Scientist: The binder covers a stretch of helices, strands and loops on a bacterial CoA-binding domain-containing protein. The target sequence is: MVENMKAKFNAPDLKFFIQKFLPGGRELIAGVSAKKDLGHLIMFGIGGIYVEVLKDVVFKIAPVTEVEANEMLTNIKTAKLLDGVRGEKGIDKASVIEIIQRLSQLVCDLPMIQEMDLNPIMAFEDKAFVVDARIKI

The starting minibinder, 70 residues long, is: MSISDEEKDELARRYFKKALEELEEGEKTGDPEGMIKAIGAIALAYLDSFPEAKELLKKFLKRIRAALFA

A model of the two together, with the target as the first chain:
């Protein structure tokens, strides 16, 4: 019987580098779960209470197109938080869309992936980075 | 303050190097746990690599898939 395997991969040097040079930013979450008969379900949301308490998340089934990834960013209830507040610039949405599409492509190419959690994705005005990932196969 | 192109490139290169090290380690040992680490490293590199590395990382992804299903 094949046992599901879990692994945690993180980028502590990247997280330290981001905190050192890039104050601020928005913590985001993306994930994927394999669903029997449906393929892979991609999830997106803003980290912290927005996901955990408010359950403000959206879903798409992989593969996810650029248009669909953009819809994920615009369709969360708190989407205006991505546009910046109090005179600050918003996040680089194109970078986040790229991450979502790469996650979609990854699970299409490696369908044995059962779950993946990208938490956090740190999003800034000109780049977004996947800081931590957990993978279940 | 925005990230310079040079800083973006350096971060991506560190990530890419780590992914290659995990891939090489996993292939060398043949250990199921090592292969899972290699998959994770490639996944992370693929998710966050600079655009020019995307095609190279797709080739590594195919190589990992072939090794897992050989």
């Amino acid at each position: 019987m094949v046992e599901n395997m879990k692994a945690k991969f993180n980028a502590p040097d990247l997280k330290f580098f981001i905190q050192k040079f890039l104050p601020g930013g928005r913590e985001l979450i993306a994930g994927v779960s394999a669903k029997k008969d449906l393929g892979h379900l991609i999830m997106f949301g803003i980290g912290g209470i927005y996901v955990e308490v408010l359950k403000d998340v959206v879903f798409k089934i992989a593969p996810v197109t650029e248009v669909e990834a953009n819809e994920m960013l615009t369709n969360i209830k708190t989407a205006k938080l991505l546009d910046g507040v109090r005179g600050e610039k918003g996040i680089d949405k194109a970078s986040v869309i790229e991450i979502i599409q790469r996650l979609s492509q990854l699970v299409c190419d490696l369908p044995m992936i059962q779950e993946m959690d990208l938490n956090p994705i740190m999003a800034f005005e000109d780049k977004a980075f996947v800081v931590d990932a957990r993978i279940k196969i | 303050m925005s990230i310079s192109d040079e800083e973006k490139d350096e971060l991506a290169r560190r990530y890419f190097k780590k992914a290659l090290e995990e891939l090489e380690e996993g292939e060398k040992t043949g250990d199921p746990e090592g292969m899972i680490k290699a998959i994770g490293a490639i996944a992370l590199a693929y998710l966050d690599s600079f655009p020019e590395a995307k095609e190279l990382l797709k080739k590594f992804l195919k190589r990992i898939r072939a090794a897992l299903f050989a």

Colleague: Every structure and outcome here comes from computation, not measurement. Each variant carries edits to the binder and is compared with the template, the best design so far.

Scientist: What happens with isoleucine 39 to leucine and aspartate 48 to asparagine in helix 2, plus serine 49 to glutamate in the following loop?

Colleague: The starting binder has no reliable placement, so their original contacts are unknown. The predicted effect is positive, and this becomes the template. Leu39 rests against the target's Leu110 and Ile135, and Asn48 hydrogen-bonds to its Val130 backbone. Glu49 forms salt bridges with the target's Arg102 and Lys127, despite the like-charged Glu98 nearby. Any of these edits could help anchor the binder.

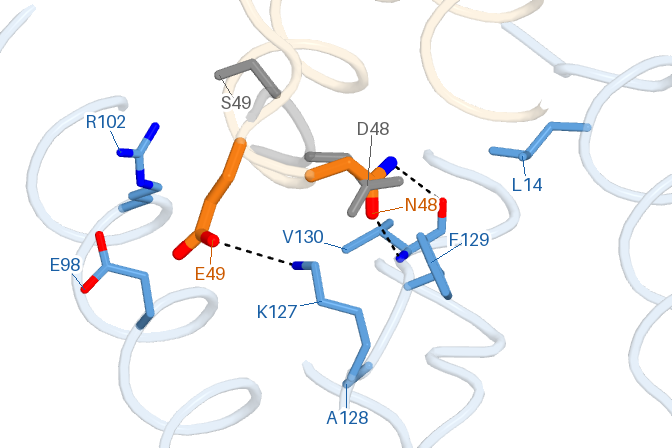
Aspartate 48 to asparagine and serine 49 to glutamate near the target's Arg102, Lys127 and Val130, with old side chains gray, new ones orange and target residues blue. Each close-up shows one of several predicted models, with close polar atoms joined by dashes; the description keeps to bonds found in a majority of the models.

Scientist: What about lysine 18 to glutamine, leucine 39 to phenylalanine and alanine 43 to glycine?

Colleague: Lys18, in helix 1, meets the target's Phe9, Leu39 contacts its Leu110 and Ile135, and Ala43 grazes its Leu106, Met116 and Ile135. The variant is predicted to be deleterious. Phe39 reaches additional hydrophobic residues, but Gln18 and Gly43 make no lasting contact. Glycine may also loosen helix 2, though the causes cannot be separated.

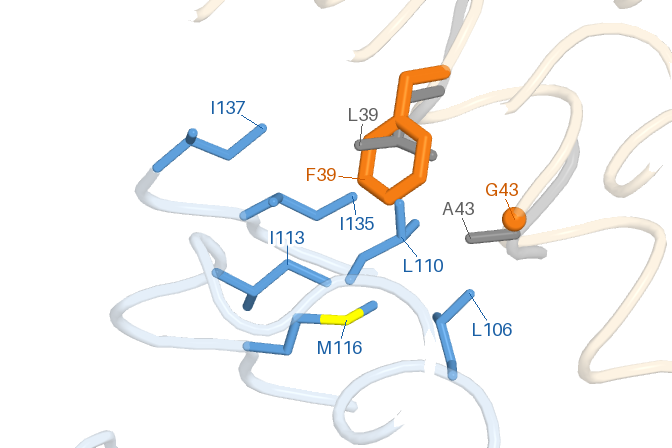
Leucine 39 to phenylalanine and alanine 43 to glycine near the target's Leu106, Leu110 and Ile135.

Scientist: And tyrosine 46 to glutamate with leucine 47 to aspartate?

Colleague: Tyr46 lies against the target's Arg102 and hydrogen-bonds to it through the binder backbone. Leu47 sits among the target's Arg102, Leu103 and Leu118. The predicted effect is strongly negative, and the binder loses its defined position. Burying a carboxylate among leucines probably costs more than the nearby arginine can repay.

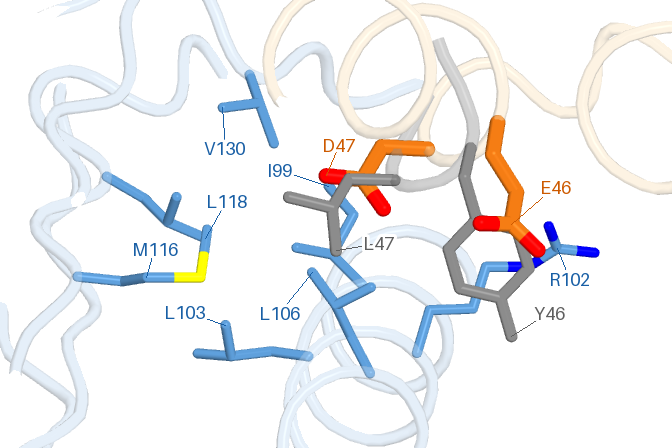
Tyrosine 46 to glutamate and leucine 47 to aspartate, laid onto the earlier pose beside the target's Arg102, Leu103 and Leu118.

Scientist: How does glutamate 7 to aspartate fare in helix 1?

Colleague: Glu7 only brushes the target's Phe17 and Phe21. The edit is predicted to be neutral, so the template stays. Asp7 still skims Phe17, and presumably neither acid offers much to an aromatic surface.

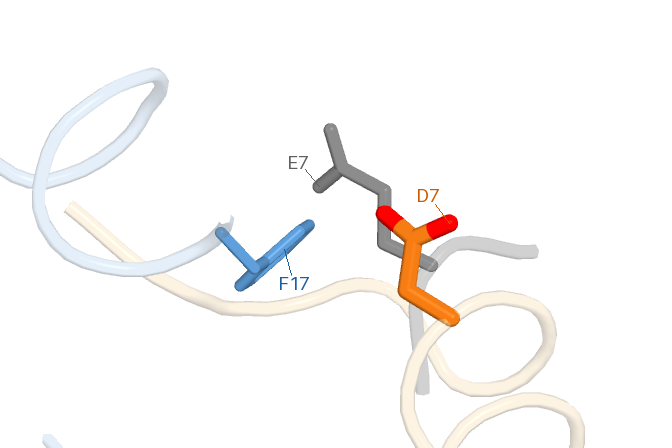
Glutamate 7 to aspartate beside the target's Phe17, with the old binder laid onto the new pose.

Scientist: Suppose it is glutamate 7 to isoleucine, with arginine 65 to phenylalanine in helix 3?

Colleague: Glu7 has those same light contacts, and Arg65 grazes the target's Asp109. The pair is predicted to be neutral and is not kept. Ile7 settles against the target's Phe17, Ile18, Leu22 and Phe129, and Phe65 against its Met112. However, the binder's Ile3 and Leu11 lose contacts, which may offset the gains.

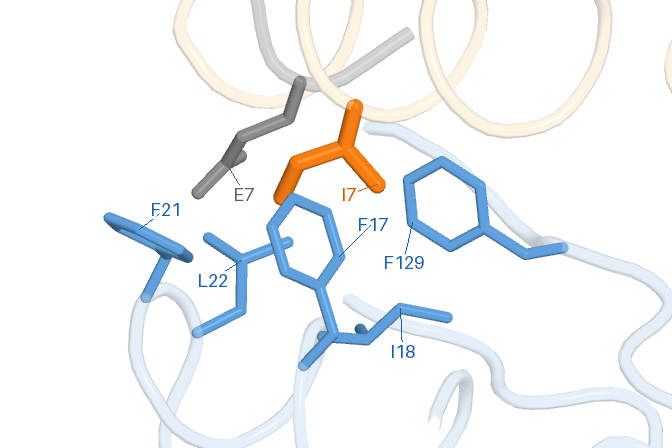
Glutamate 7 to isoleucine near the target's Phe17, Ile18, Leu22 and Phe129, with the old binder laid onto the new pose.

Scientist: What does leucine 39 to glutamine do?

Colleague: Leu39 touches the target's Leu110 and Ile135. This edit is predicted to be severely deleterious, leaving no dependable pose. Glutamine is similar in size, so the likely problem is a polar amide with no hydrogen-bond partner among those side chains.

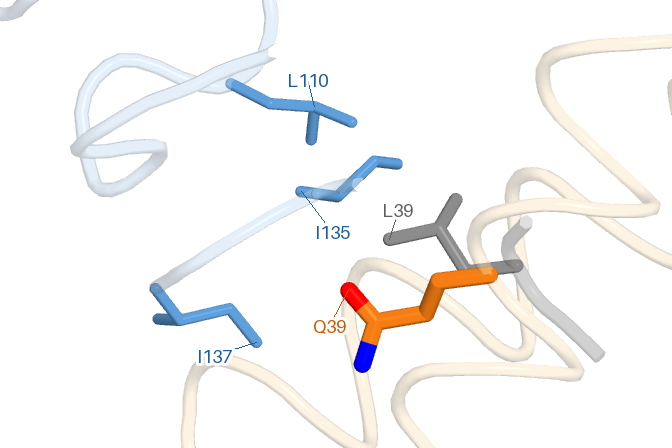
Leucine 39 to glutamine near the target's Leu110, Ile135 and Ile137.

Scientist: Take lysine 8 to methionine, alanine 43 to proline and leucine 44 to methionine.

Colleague: Lys8 skims the target's Lys127, Ala43 grazes its Leu106, Met116 and Ile135, and Leu44 contacts its Phe9, Val130 and Ala133. The predicted effect is strongly negative, with no settled placement. Proline, which breaks backbone hydrogen bonding within a helix, is the obvious suspect, but it is not tested alone.

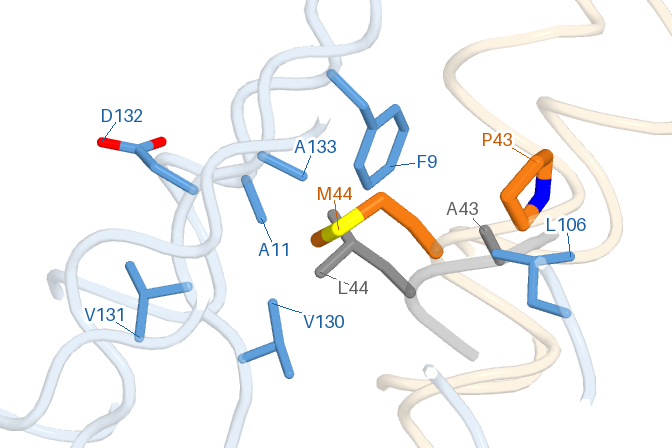
Alanine 43 to proline and leucine 44 to methionine near the target's Phe9, Leu106, Val130 and Ala133.

Scientist: And glutamate 7 to phenylalanine with leucine 44 to alanine?

Colleague: Glu7 brushes the target's Phe17 and Phe21, while Leu44 meets its Phe9, Val130 and Ala133. The combination is predicted to be beneficial and becomes the template. The pose shifts, with Phe7 nestled among the target's Phe17, Ile18, Phe21, Leu22 and Phe129, and Ala44 only lightly in contact. The ring suits that hydrophobic patch, but isoleucine reaches much of it without a predicted gain, so the room freed at 44 may matter too.

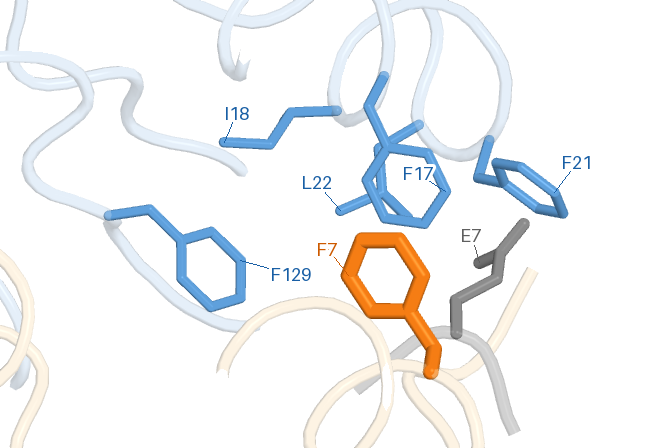
Glutamate 7 to phenylalanine among the target's Phe17, Ile18, Phe21, Leu22 and Phe129.

Scientist: What about tyrosine 15 to phenylalanine and leucine 47 to lysine?

Colleague: Tyr15 touches the target's Leu14 and hydrogen-bonds to the backbone of its Val130 and Val131. Leu47 lies against the target's Arg102, Leu103, Leu118 and Val130. The variant is predicted to be highly deleterious, and its placement becomes uncertain. Removing the hydroxyl or pushing a positive charge into a hydrophobic site beside arginine could each explain that.

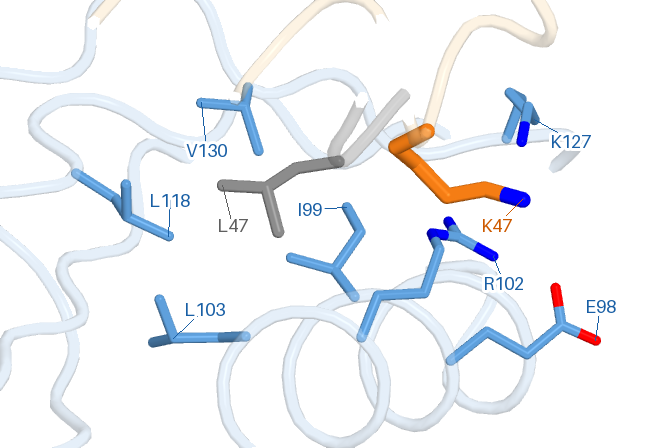
Leucine 47 to lysine, laid onto the earlier pose near the target's Arg102, Leu103, Leu118 and Val130.

Scientist: How about glutamate 10 to alanine?

Colleague: Glu10, in helix 1, leans on the target's Phe17. The predicted effect is negative. Ala10 has no steady partner, the pose moves, and the binder's Ile3 and Phe7 lose some contacts. Glutamate's methylene groups probably help cover the ring, which alanine is too short to do.

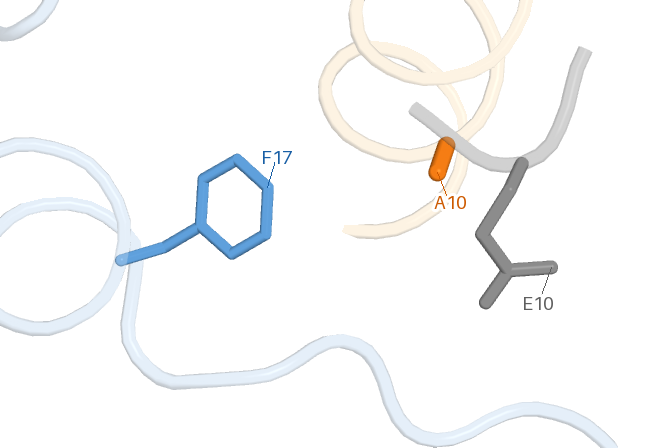
Glutamate 10 to alanine beside the target's Phe17.

Scientist: And glutamate 49 to proline?

Colleague: Glu49 forms a salt bridge with the target's Arg102, close to its Glu98. The edit is predicted to be deleterious. In a shifted pose, Pro49 contacts the target's Glu98, Ile99 and Arg102 and makes a backbone hydrogen bond to its Lys127. These apparently do not make up for the missing salt bridge.

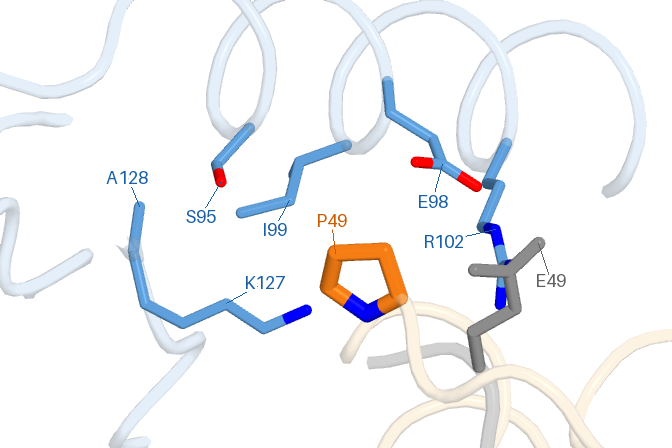
Glutamate 49 to proline near the target's Glu98, Ile99, Arg102 and Lys127.

Scientist: What if asparagine 48 to aspartate restores the starting residue?

Colleague: Asn48 sits against the target's Phe129 and Val130 and hydrogen-bonds to the Val130 backbone. The predicted effect is strongly negative. Asp48 keeps those contacts, so they do not explain the drop. A partly buried charge is probably costly to strip of water, and aspartate lacks the amide's hydrogen-bond donor.

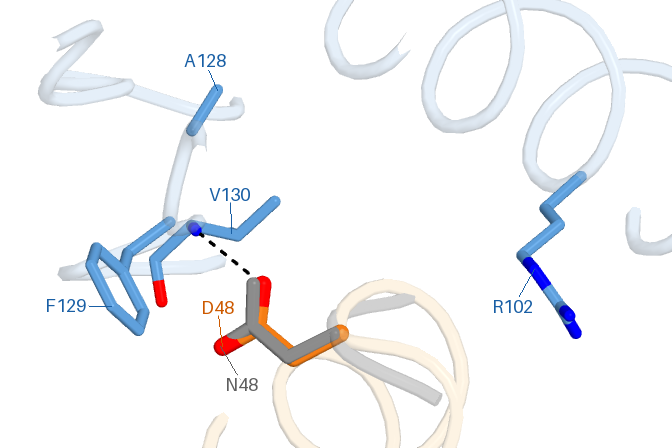
Asparagine 48 to aspartate beside the target's Phe129 and Val130.

Scientist: What does lysine 28 to arginine do?

Colleague: Lys28, in helix 1, makes no persistent contact with the target. The edit is predicted to be beneficial, giving a new template. Arg28 has no partner either. Elsewhere, the binder's Ile36 gains the target's Ile137, while its Tyr15 and Leu47 each give up a hydrogen bond. The contacts offer no clear explanation.

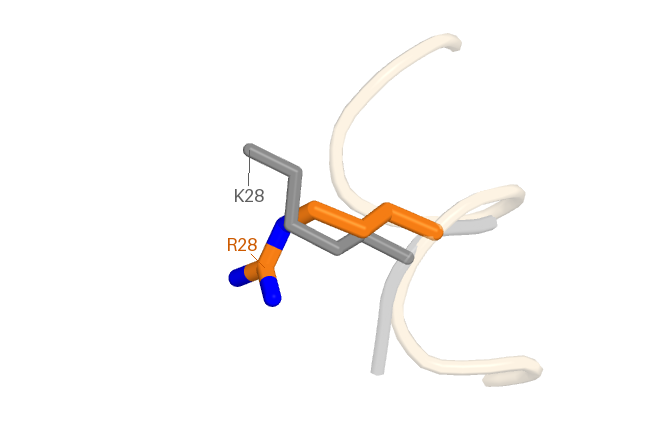
Lysine 28 to arginine, with no target residue close enough to draw.

Scientist: And serine 4 to proline with glutamate 6 to arginine, around the start of helix 1?

Colleague: Neither original residue regularly touches the target. The predicted effect is negative. The replacements also stay clear, while the binder's Ile36 loses the target's Ile137 and its Phe50 loses the target's Phe129. Serine and glutamate often stabilize the beginning of a helix, so the cause may lie within the binder.

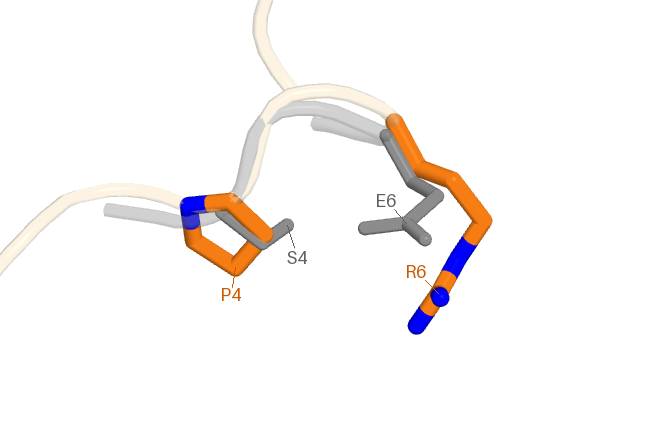
Serine 4 to proline and glutamate 6 to arginine, with no target residue close enough to draw.

Scientist: How do tyrosine 15 to valine and glycine 40 to leucine fare?

Colleague: Tyr15 contacts the target's Leu14 and bonds to its Val130 backbone, while Gly40 grazes its Ala133 and Ile135. Together the edits are predicted to be deleterious. Val15 keeps Leu14 but loses the hydrogen bond. Leu40 gains partners, including the target's Phe9 and Arg134, yet the binder's Phe7, Ile36 and Leu47 lose some. The lost hydroxyl or the added bulk could be responsible.

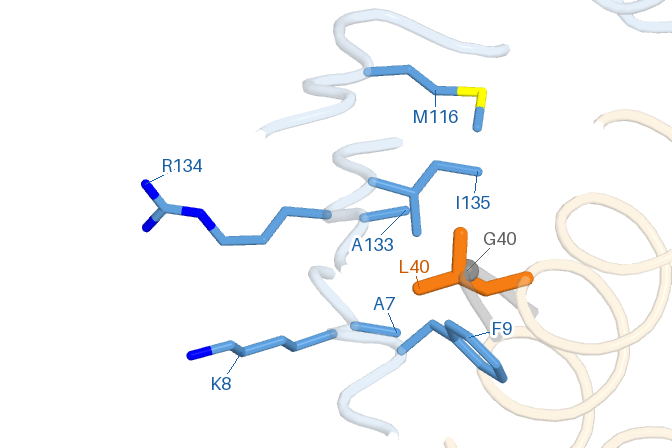
Glycine 40 to leucine near the target's Phe9, Ala133, Arg134 and Ile135.

Scientist: What about arginine 14 to tryptophan?

Colleague: Arg14 lies against the target's Phe17. The predicted effect is strongly negative. Trp14 instead contacts the target's Phe9, Asn10, Ala11 and Leu14, and hydrogen-bonds to the Phe9 backbone. Leaving Phe17 and losing the binder's Ile36 and Phe50 contacts may outweigh this, though the size of the drop is unexplained.

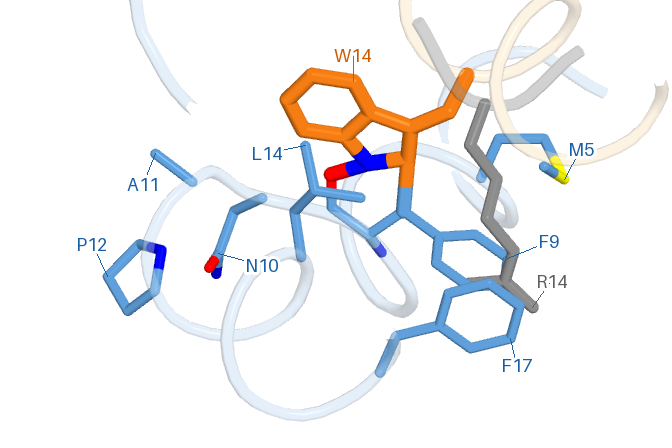
Arginine 14 to tryptophan near the target's Phe9, Asn10, Leu14 and Phe17.

Scientist: And serine 4 to proline with isoleucine 36 to valine?

Colleague: Ser4 has no steady partner, and Ile36 spans the target's Ile135 and Ile137. This variant is predicted to be deleterious. The shorter Val36 reaches only Ile135, a plausible cause. But Pro4, which makes no lasting contact, appears in both this and an earlier unfavorable variant, so it may contribute.

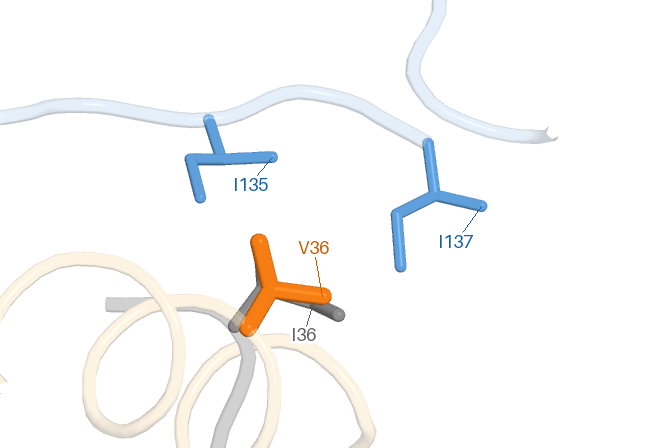
Isoleucine 36 to valine beside the target's Ile135 and Ile137.

Scientist: Which design is best overall?

Colleague: The template carrying Phe7, Arg28, Leu39, Ala44, Asn48 and Glu49. It is predicted to be far better than the start, with a confidently modelled interface. Its sequence is: MSISDEFKDELARRYFKKALEELEEGERTGDPEGMIKALGAIAAAYLNEFPEAKELLKKFLKRIRAALFA

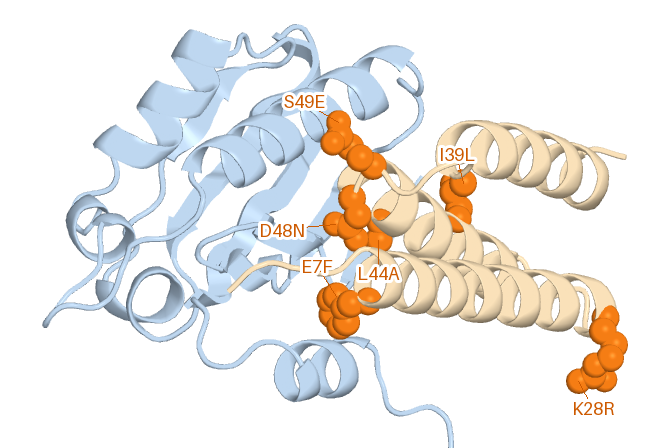
The final complex, with the target pale blue, the binder pale orange and side chains that differ from the start as orange spheres.

Scientist: So what does this target want from a binder?

Colleague: The predictions favor hydrophobic side chains at the center of the interface. Binder Leu39 and Ile36 cover the target's Ile135, and Leu47 lies against its Leu103 and Leu118. Phe7, introduced with the small Ala44, joins Ile3 and Leu11 on the patch around the target's Phe17 and Phe129, with the long Glu10 and Arg14 alongside.

They also favor specific polar partners: neutral Asn48 for the target's Val130 backbone and acidic Glu49 for its Arg102. Tyr15 and Tyr46 engage those same respective sites, although neither is tested alone.

The clearest things to avoid are glutamine at binder position 39, aspartate at 48, tryptophan at 14, alanine at 10 and proline at 49. Combined edits also argue against a charge at 47 and against glycine or proline at 43.